# Side-chain swaps in a minibinder against a DUF2753 protein

The target is a DUF2753 domain-containing protein from Alteromonadaceae.

Target sequence: MRNSLLCPVYRKWLQLHPEQARIKRQTLKAEALQLRRKGQISRARKLYTQAWEIAHSILLSLRAPENQSALYHQDLVSYAATAMAVNHCSEDQTELRQYVLTDTQHQLNALMPMYASEPSLLFTIQQLKEWLGYAEVLPTSAHLH

Starting minibinder: MSDEDLEFELKLLKKMHDKLKSNPEKSFSVKFLLKELEEFIEVKISEAKTEKQKEIVKKVLGK

Predicted structure:
């Protein structure tokens, strides 16, 4: 059962306004972290999932001139980090956890041609895929023996 | 999360953190990924409630 928490019109607006999307992404991450620290894991998961969807929309926005390279690195890292946050808050929802990890790796692969001439961004993508891959190999049930 | 799962996850987080921290090239990706990994480690420390879990944190993170 796949349910986006953001409507398609809003996701498209975020893609067209990445500066606003970055502000919202960071706000949701901060709120989710506070909820997680209070033990409100289900509410934290919902906010992290929204931040994850926003992080993806930012990566689909048109690239600005190269003088924003640090911003692109932060955008890539934030996408993987929100996916990992959803994974950590979804221990009881195997389908959501597996979807988020798998989909994020697929989307990072799809982005690699856009960065073919930018080795540092390709390196970032490879490091993020490695991180996501470690989490995917770590199913909770596999360690119950 | 079981104590064994906590230990395994902390070891993976620490391994990736140490690999990136020892990287001689301090790119933006290393900077941002280290920041995110440090946040995950801090959250795992704060989530360790039992004395056994706190011992696992100390053993893995070297505190």
């Amino acid at each position: 059962m796949r349910n986006s928490l953001l409507c398609p019109v809003y996701r498209k607006w975020l893609q067209l306004h990445p500066e606003q999307a970055r502000i919202k992404r960071q706000t949701l991450k901060a709120e989710a972290l506070q909820l997680r620290r209070k033990g409100q894991i289900s509410r934290a998961r919902k906010l992290y999932t929204q931040a994850w969807e926003i992080a993806h929309s930012i990566l689909l926005s048109l690239r600005a001139p190269e003088n924003q390279s640090a911003l692109y690195h932060q955008d890539l890292v934030s996408y993987a980090a929100t996916a990992m946050a959803v994974n950590h808050c979804s221990e009881d929802q195997t389908e959501l956890r597996q979807y988020v990890l798998t989909d994020t790796q697929h989307q990072l692969n799809a982005l690699m041609p856009m960065y073919a001439s930018e080795p540092s961004l390709l390196f970032t993508i490879q490091q993020l895929k490695e991180w996501l891959g470690y989490a995917e190999v770590l199913p909770t049930s596999a360690h119950l023996h | 999360m079981s104590d064994e799962d906590l230990e395994f996850e902390l070891k993976l987080l620490k391994k990736m953190h140490d690999k990136l921290k020892s990287n001689p090239e301090k790119s933006f990706s290393v900077k941002f990924l280290l920041k995110e990994l440090e946040e995950f480690i801090e959250v795992k420390i704060s989530e360790a409630k039992t004395e056994k879990q706190k011992e696992i944190v100390k053993k893995v993170l070297g505190k």

Every structure and binding change described here is a computed prediction, not an experimental observation.

## 1. Lys15→Arg

Swapping the binder's Lys15 for Arg leaves predicted binding essentially unchanged. Neither side chain makes a steady contact with the target from this spot on helix 1, and the charge is conserved. The starting design remains the incumbent.

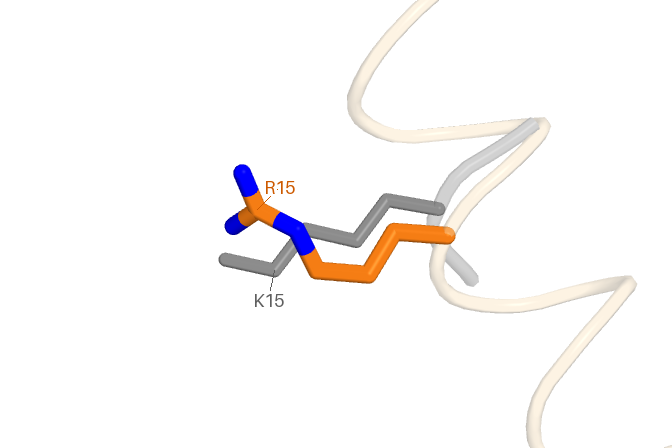
Lys15→Arg, old side chain in gray and new in orange; target residues, blue in the close-ups, are too distant to appear here. Throughout, dashed lines are the polar contacts of just the one model drawn; the discussion ignores those that don't recur across predictions.

## 2. Glu9→Leu and Leu37→Phe

With Glu9→Leu and Leu37→Phe together, computed binding goes down. In the incumbent, Glu9 on helix 1 lies against the target's His88 and hydrogen-bonds to it, while Leu37 on helix 2 touches the target's Trp131. A leucine side chain cannot make that hydrogen bond, but the mutant has no reliable pose, and this pair alone cannot tell us which swap is responsible.

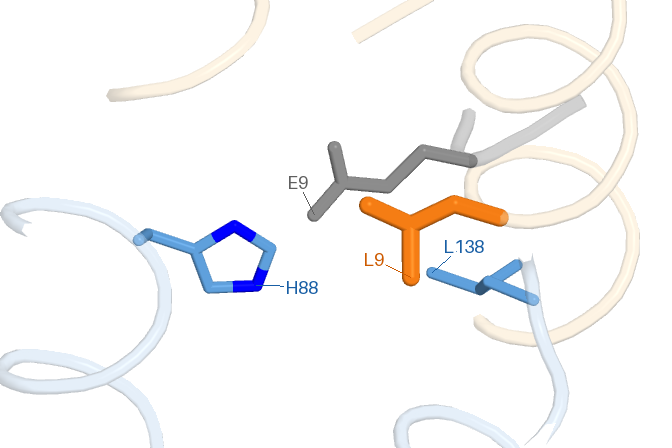
Glu9→Leu with the target's His88 and Leu138.

## 3. Ser29→Leu

The Ser29→Leu mutant ranks worse. The binder's Ser29, on helix 2, rests against the target's Thr124 and hydrogen-bonds to it. Leucine removes the hydroxyl and adds bulk, either of which could matter; the mutant's placement is too uncertain to distinguish them.

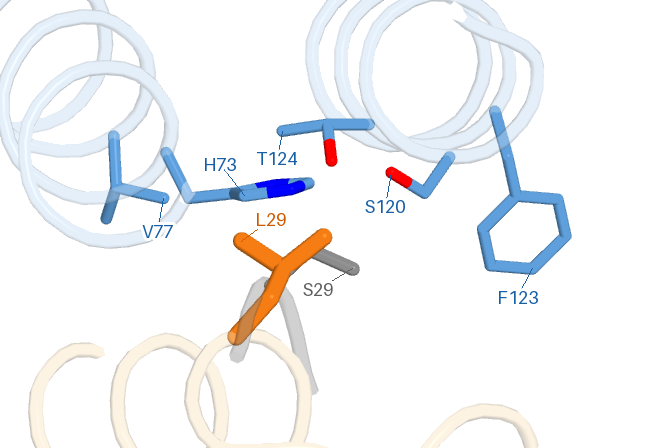
Ser29→Leu with the target's His73, Val77, Ser120, Phe123 and Thr124.

## 4. Glu9→Asp and Phe40→Tyr

Combining Glu9→Asp with Phe40→Tyr is computed to be unfavorable. Aspartate keeps the charge but may fall short of the target's His88. The binder's Phe40 sits among the target's Met84, Ala85, His88 and Trp131, a largely nonpolar patch where a hydroxyl could be awkward. Both explanations are guesses, since the swaps come together and yield no dependable pose.

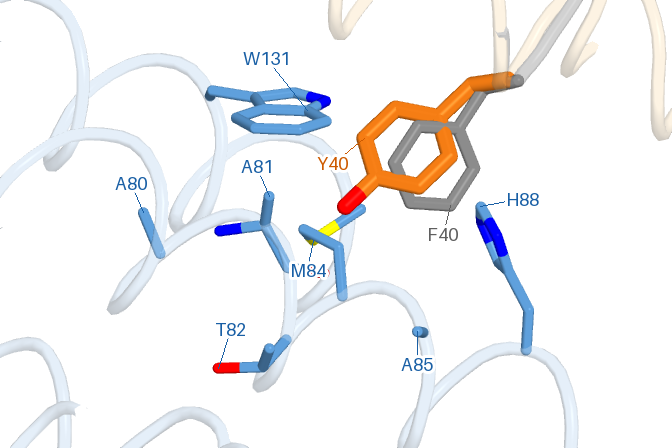
Phe40→Tyr, overlaid on the incumbent's pose, with target residues including Met84, Ala85, His88 and Trp131.

## 5. Met1→Leu and Glu36→Asn

Predicted binding is reduced by Met1→Leu plus Glu36→Asn. The binder's terminal Met1 only grazes the target's Glu91, whereas Glu36 on helix 2 forms a salt bridge with the target's Lys29 and contacts Ala81. The lost charge is the likelier culprit, though it is not tested alone and the mutant's position is unresolved.

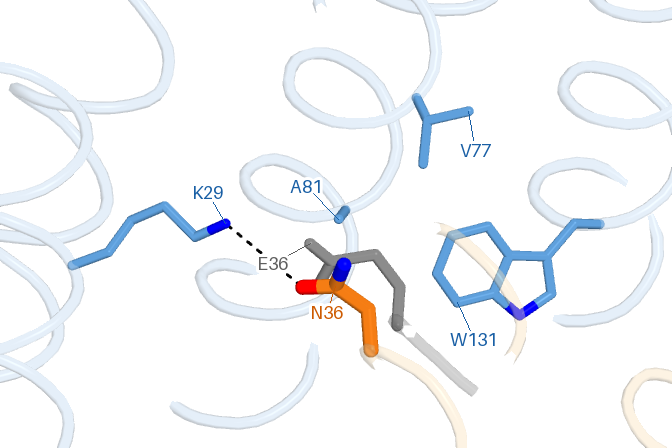
Glu36→Asn with the target's Lys29, Val77, Ala81 and Trp131.

## 6. Leu37→Phe

On its own, Leu37→Phe ranks about level with the incumbent and is not kept. Phenylalanine meets the target's Trp131 as leucine does. Elsewhere, the binder's Leu33 trades Trp131 for Val77, while its Leu12 picks up Ala135 and its Met16 picks up Glu130. This tolerance suggests that mutant 2 suffers from Glu9→Leu, or from the combination.

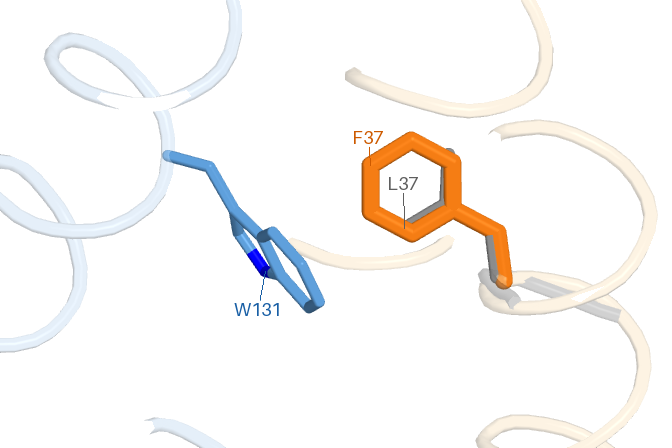
Leu37→Phe beside the target's Trp131.

## 7. Phe32→Met and Glu36→Asp

The mutant carrying Phe32→Met and Glu36→Asp ranks worse. The binder's Phe32 lies across the target's His73, Gln74 and Val77, a surface that flexible methionine may cover less well. Aspartate at 36 has less reach toward the target's Lys29. With no trustworthy pose and both swaps present, I cannot apportion the loss.

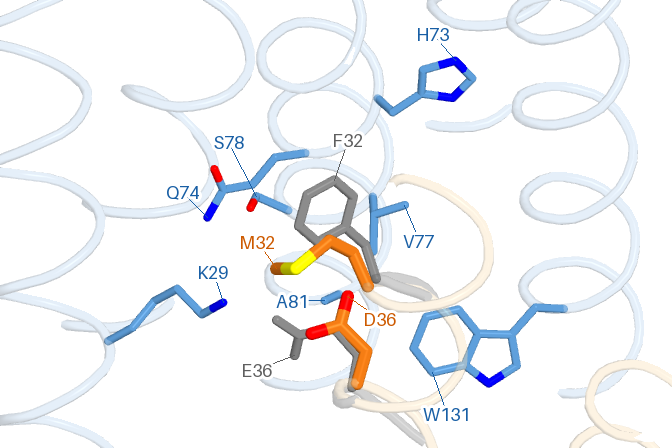
Glu36→Asp and Phe32→Met, overlaid on the incumbent's pose, with target residues including Lys29, His73, Gln74 and Val77.

## 8. Val43→Gln

Computed binding goes down with Val43→Gln. The binder's Val43, on helix 2, leans on the target's Arg36, whose side chain offers a nonpolar stem as well as a charge. A polar amide may suit that contact less well, although the mutant cannot be placed with confidence.

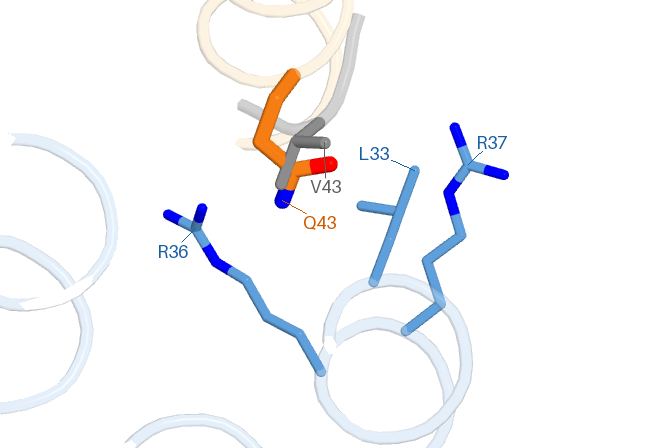
Val43→Gln with the target's Leu33, Arg36 and Arg37.

## 9. Leu12→Val

Leu12→Val improves predicted binding by a large margin, and this mutant becomes the incumbent. On helix 1, leucine touches the target's Tyr134 and Leu138; valine keeps Tyr134 and exchanges Leu138 for Ala135. The binder's Phe8 also reaches Ala135, and its Glu9 gains a salt bridge to the target's Arg97.

My reading is that the shorter side chain lets helix 1 seat more snugly. That apparently outweighs the binder's Asp5 coming near the like-charged Glu91 of the target.

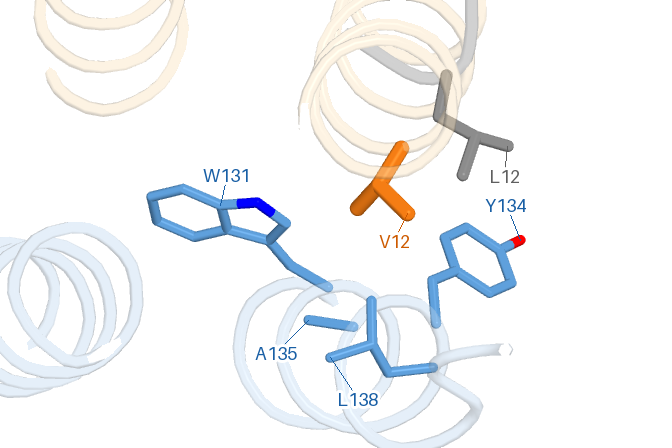
Leu12→Val with the target's Trp131, Tyr134, Ala135 and Leu138.

## 10. Leu13→Tyr

Against the new incumbent, Leu13→Tyr ranks worse. The binder's Leu13 touches the target's His88; tyrosine adds a hydrogen bond there and extends to Met84 and Trp131. However, the binder's Phe8 leaves Ala135, and its Glu9 gives up the Arg97 salt bridge while picking up Leu138. Asp5 also moves away from the target's Glu91. The large ring seems to undo the seating that came with Val12, despite its richer local contacts.

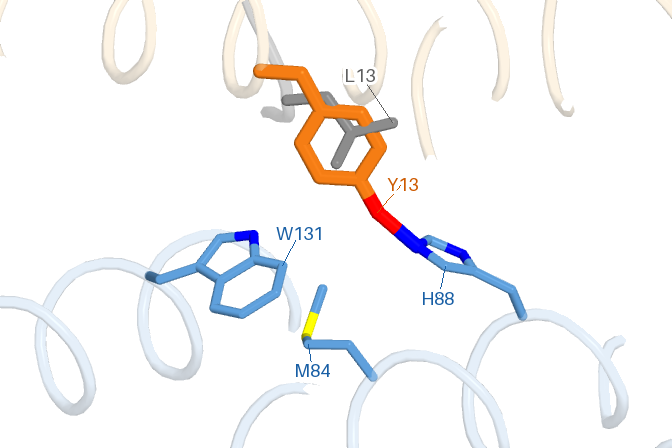
Leu13→Tyr with the target's Met84, His88 and Trp131.

## 11. Val30→Ile and Leu33→Met

Computed binding goes up with Val30→Ile and Leu33→Met, both on helix 2, and both join Val12 in the incumbent. The binder's Val30 just brushes the target's Phe123, and isoleucine makes no steady contact. Methionine at 33 keeps leucine's contacts with the target's Leu128 and Trp131 and adds Val77 and Gln127. Its longer, flexible chain plausibly fills the space between these target helices better, but neither swap is tested separately.

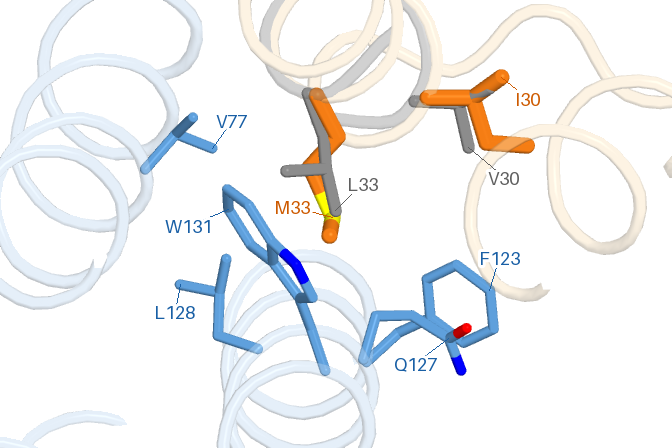
Leu33→Met and Val30→Ile with the target's Val77, Phe123, Gln127, Leu128 and Trp131.

## 12. Lys15→Arg

In this background, Lys15→Arg again makes no appreciable difference to predicted binding. The binder's Lys15 now lies against the target's Tyr134, and arginine does the same, presumably because either long side chain can rest along the ring. Lysine stays.

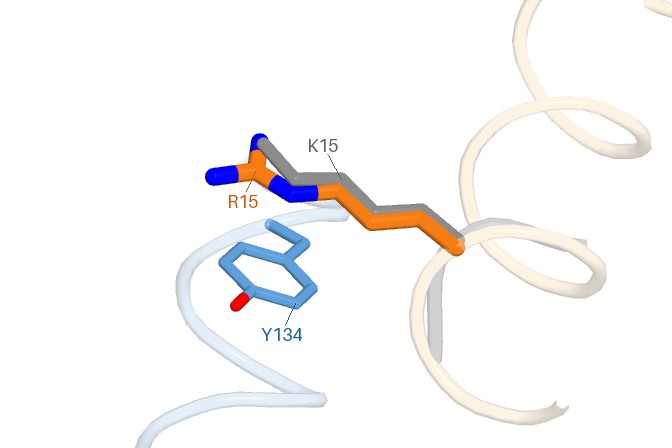
Lys15→Arg beside the target's Tyr134.

## 13. Val43→Leu

Val43→Leu is computed to be roughly neutral and is not carried forward. Leucine keeps the contact with the target's Arg36 and reaches the target's Leu33, which the binder's Glu39 now touches too. Set beside the glutamine mutant, made in an earlier background, this suggests that nonpolar character matters more here than size.

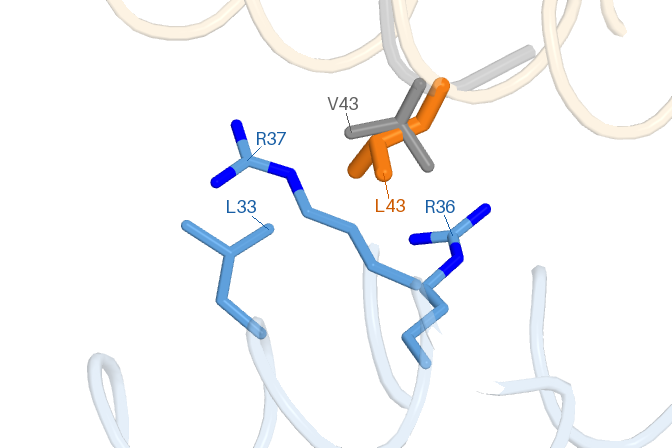
Val43→Leu with the target's Leu33, Arg36 and Arg37.

## 14. Lys19→Arg

The Lys19→Arg mutant ranks far worse. From helix 1, lysine lies against the target's Glu130, forms a salt bridge with it and hydrogen-bonds to Gln127. Arginine keeps the salt bridge but loses the packing and hydrogen-bonds to Tyr134 instead, while the binder's Asp5 loses its packing against Glu91. The broad guanidinium may fit poorly, though these changes hardly explain so large a drop.

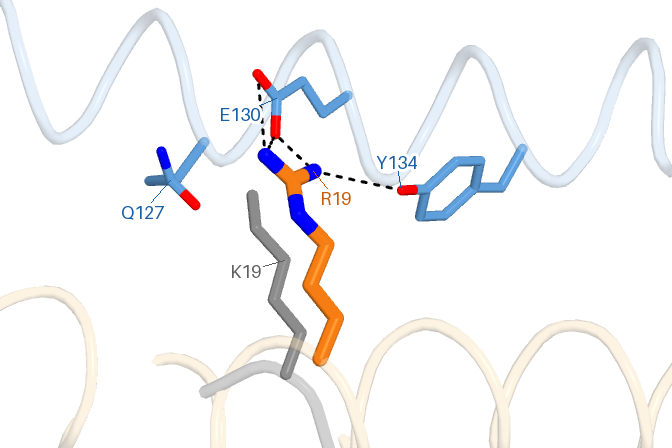
Lys19→Arg with the target's Gln127, Glu130 and Tyr134.

## 15. Phe40→Met

Predicted binding is about the same with Phe40→Met, so the incumbent stands. Methionine retains the target's Ala81, Met84 and Trp131 while letting go of Ala85 and His88. Nonpolar bulk seems sufficient here, even without a ring.

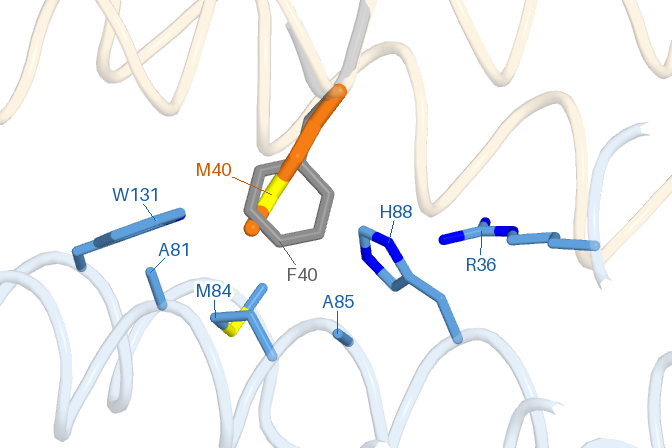
Phe40→Met with the target's Arg36, Ala81, Met84, Ala85, His88 and Trp131.

## 16. Met16→Asp

Met16→Asp sharply reduces predicted binding and is dropped. The binder's Met16 spans the target's Gln127, Trp131 and Tyr134; aspartate reaches only Tyr134. Along helix 1, the Asp5–Glu91 and Phe8–Ala135 packing and the Glu9–Arg97 salt bridge disappear. New contacts, including a hydrogen bond from the binder's Ser29 to Gln127, do not compensate. A short, charged side chain is probably a poor match for this aromatic surface.

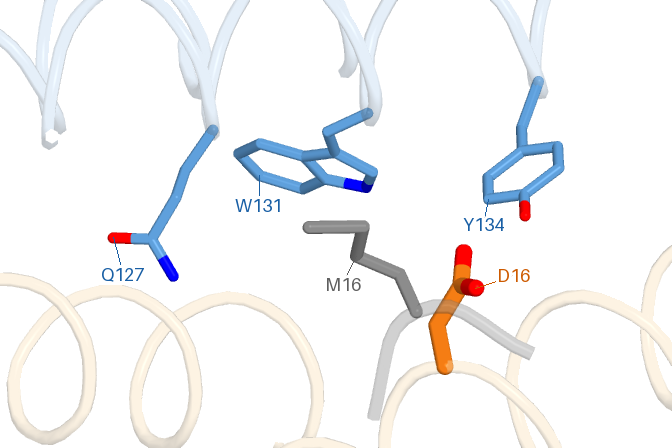
Met16→Asp with the target's Gln127, Trp131 and Tyr134.

## What the target wants

The best design is mutant 11, carrying Leu12→Val, Val30→Ile and Leu33→Met. It ranks far better than the start, and its interface is predicted with confidence.

Final sequence: MSDEDLEFELKVLKKMHDKLKSNPEKSFSIKFMLKELEEFIEVKISEAKTEKQKEIVKKVLGK

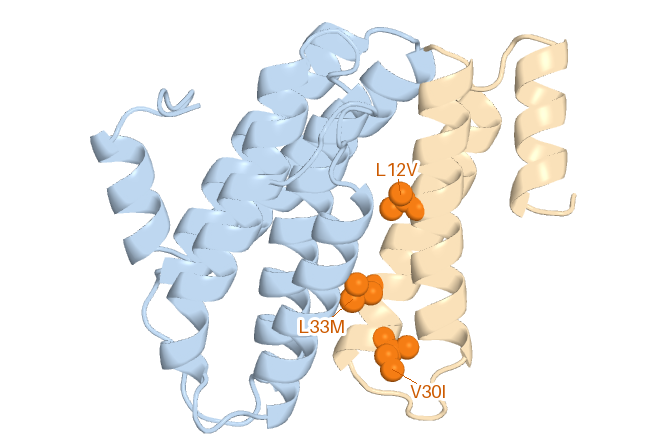
The final complex, target in pale blue and binder in pale orange, with the changed side chains as orange spheres.

The predictions favor a nonpolar core around the target's Trp131, supplied by binder positions 16, 33, 37 and 40. Methionine suits 16 and, alongside Ile30, 33; position 37 accepts Leu or Phe, and 40 accepts Phe or Met. Helix 1 does best with compact Val12 against the target's Tyr134 and Ala135, and Leu13 against His88. On helix 2, the binder's Phe28 and Phe32 cover the surface around the target's His73, and Val or Leu at 43 meets its Arg36.

Around that core, the predictions favor keeping the binder's Lys19 for the target's Glu130 and small Ser29 for Thr124. Glu9 for His88 and Arg97, and Glu36 for Lys29, also look worth keeping, though they are only changed in paired swaps. Position 15 takes Lys or Arg. The choices to avoid are Asp at 16, Arg at 19, Tyr at 13, Leu at 29 and Gln at 43.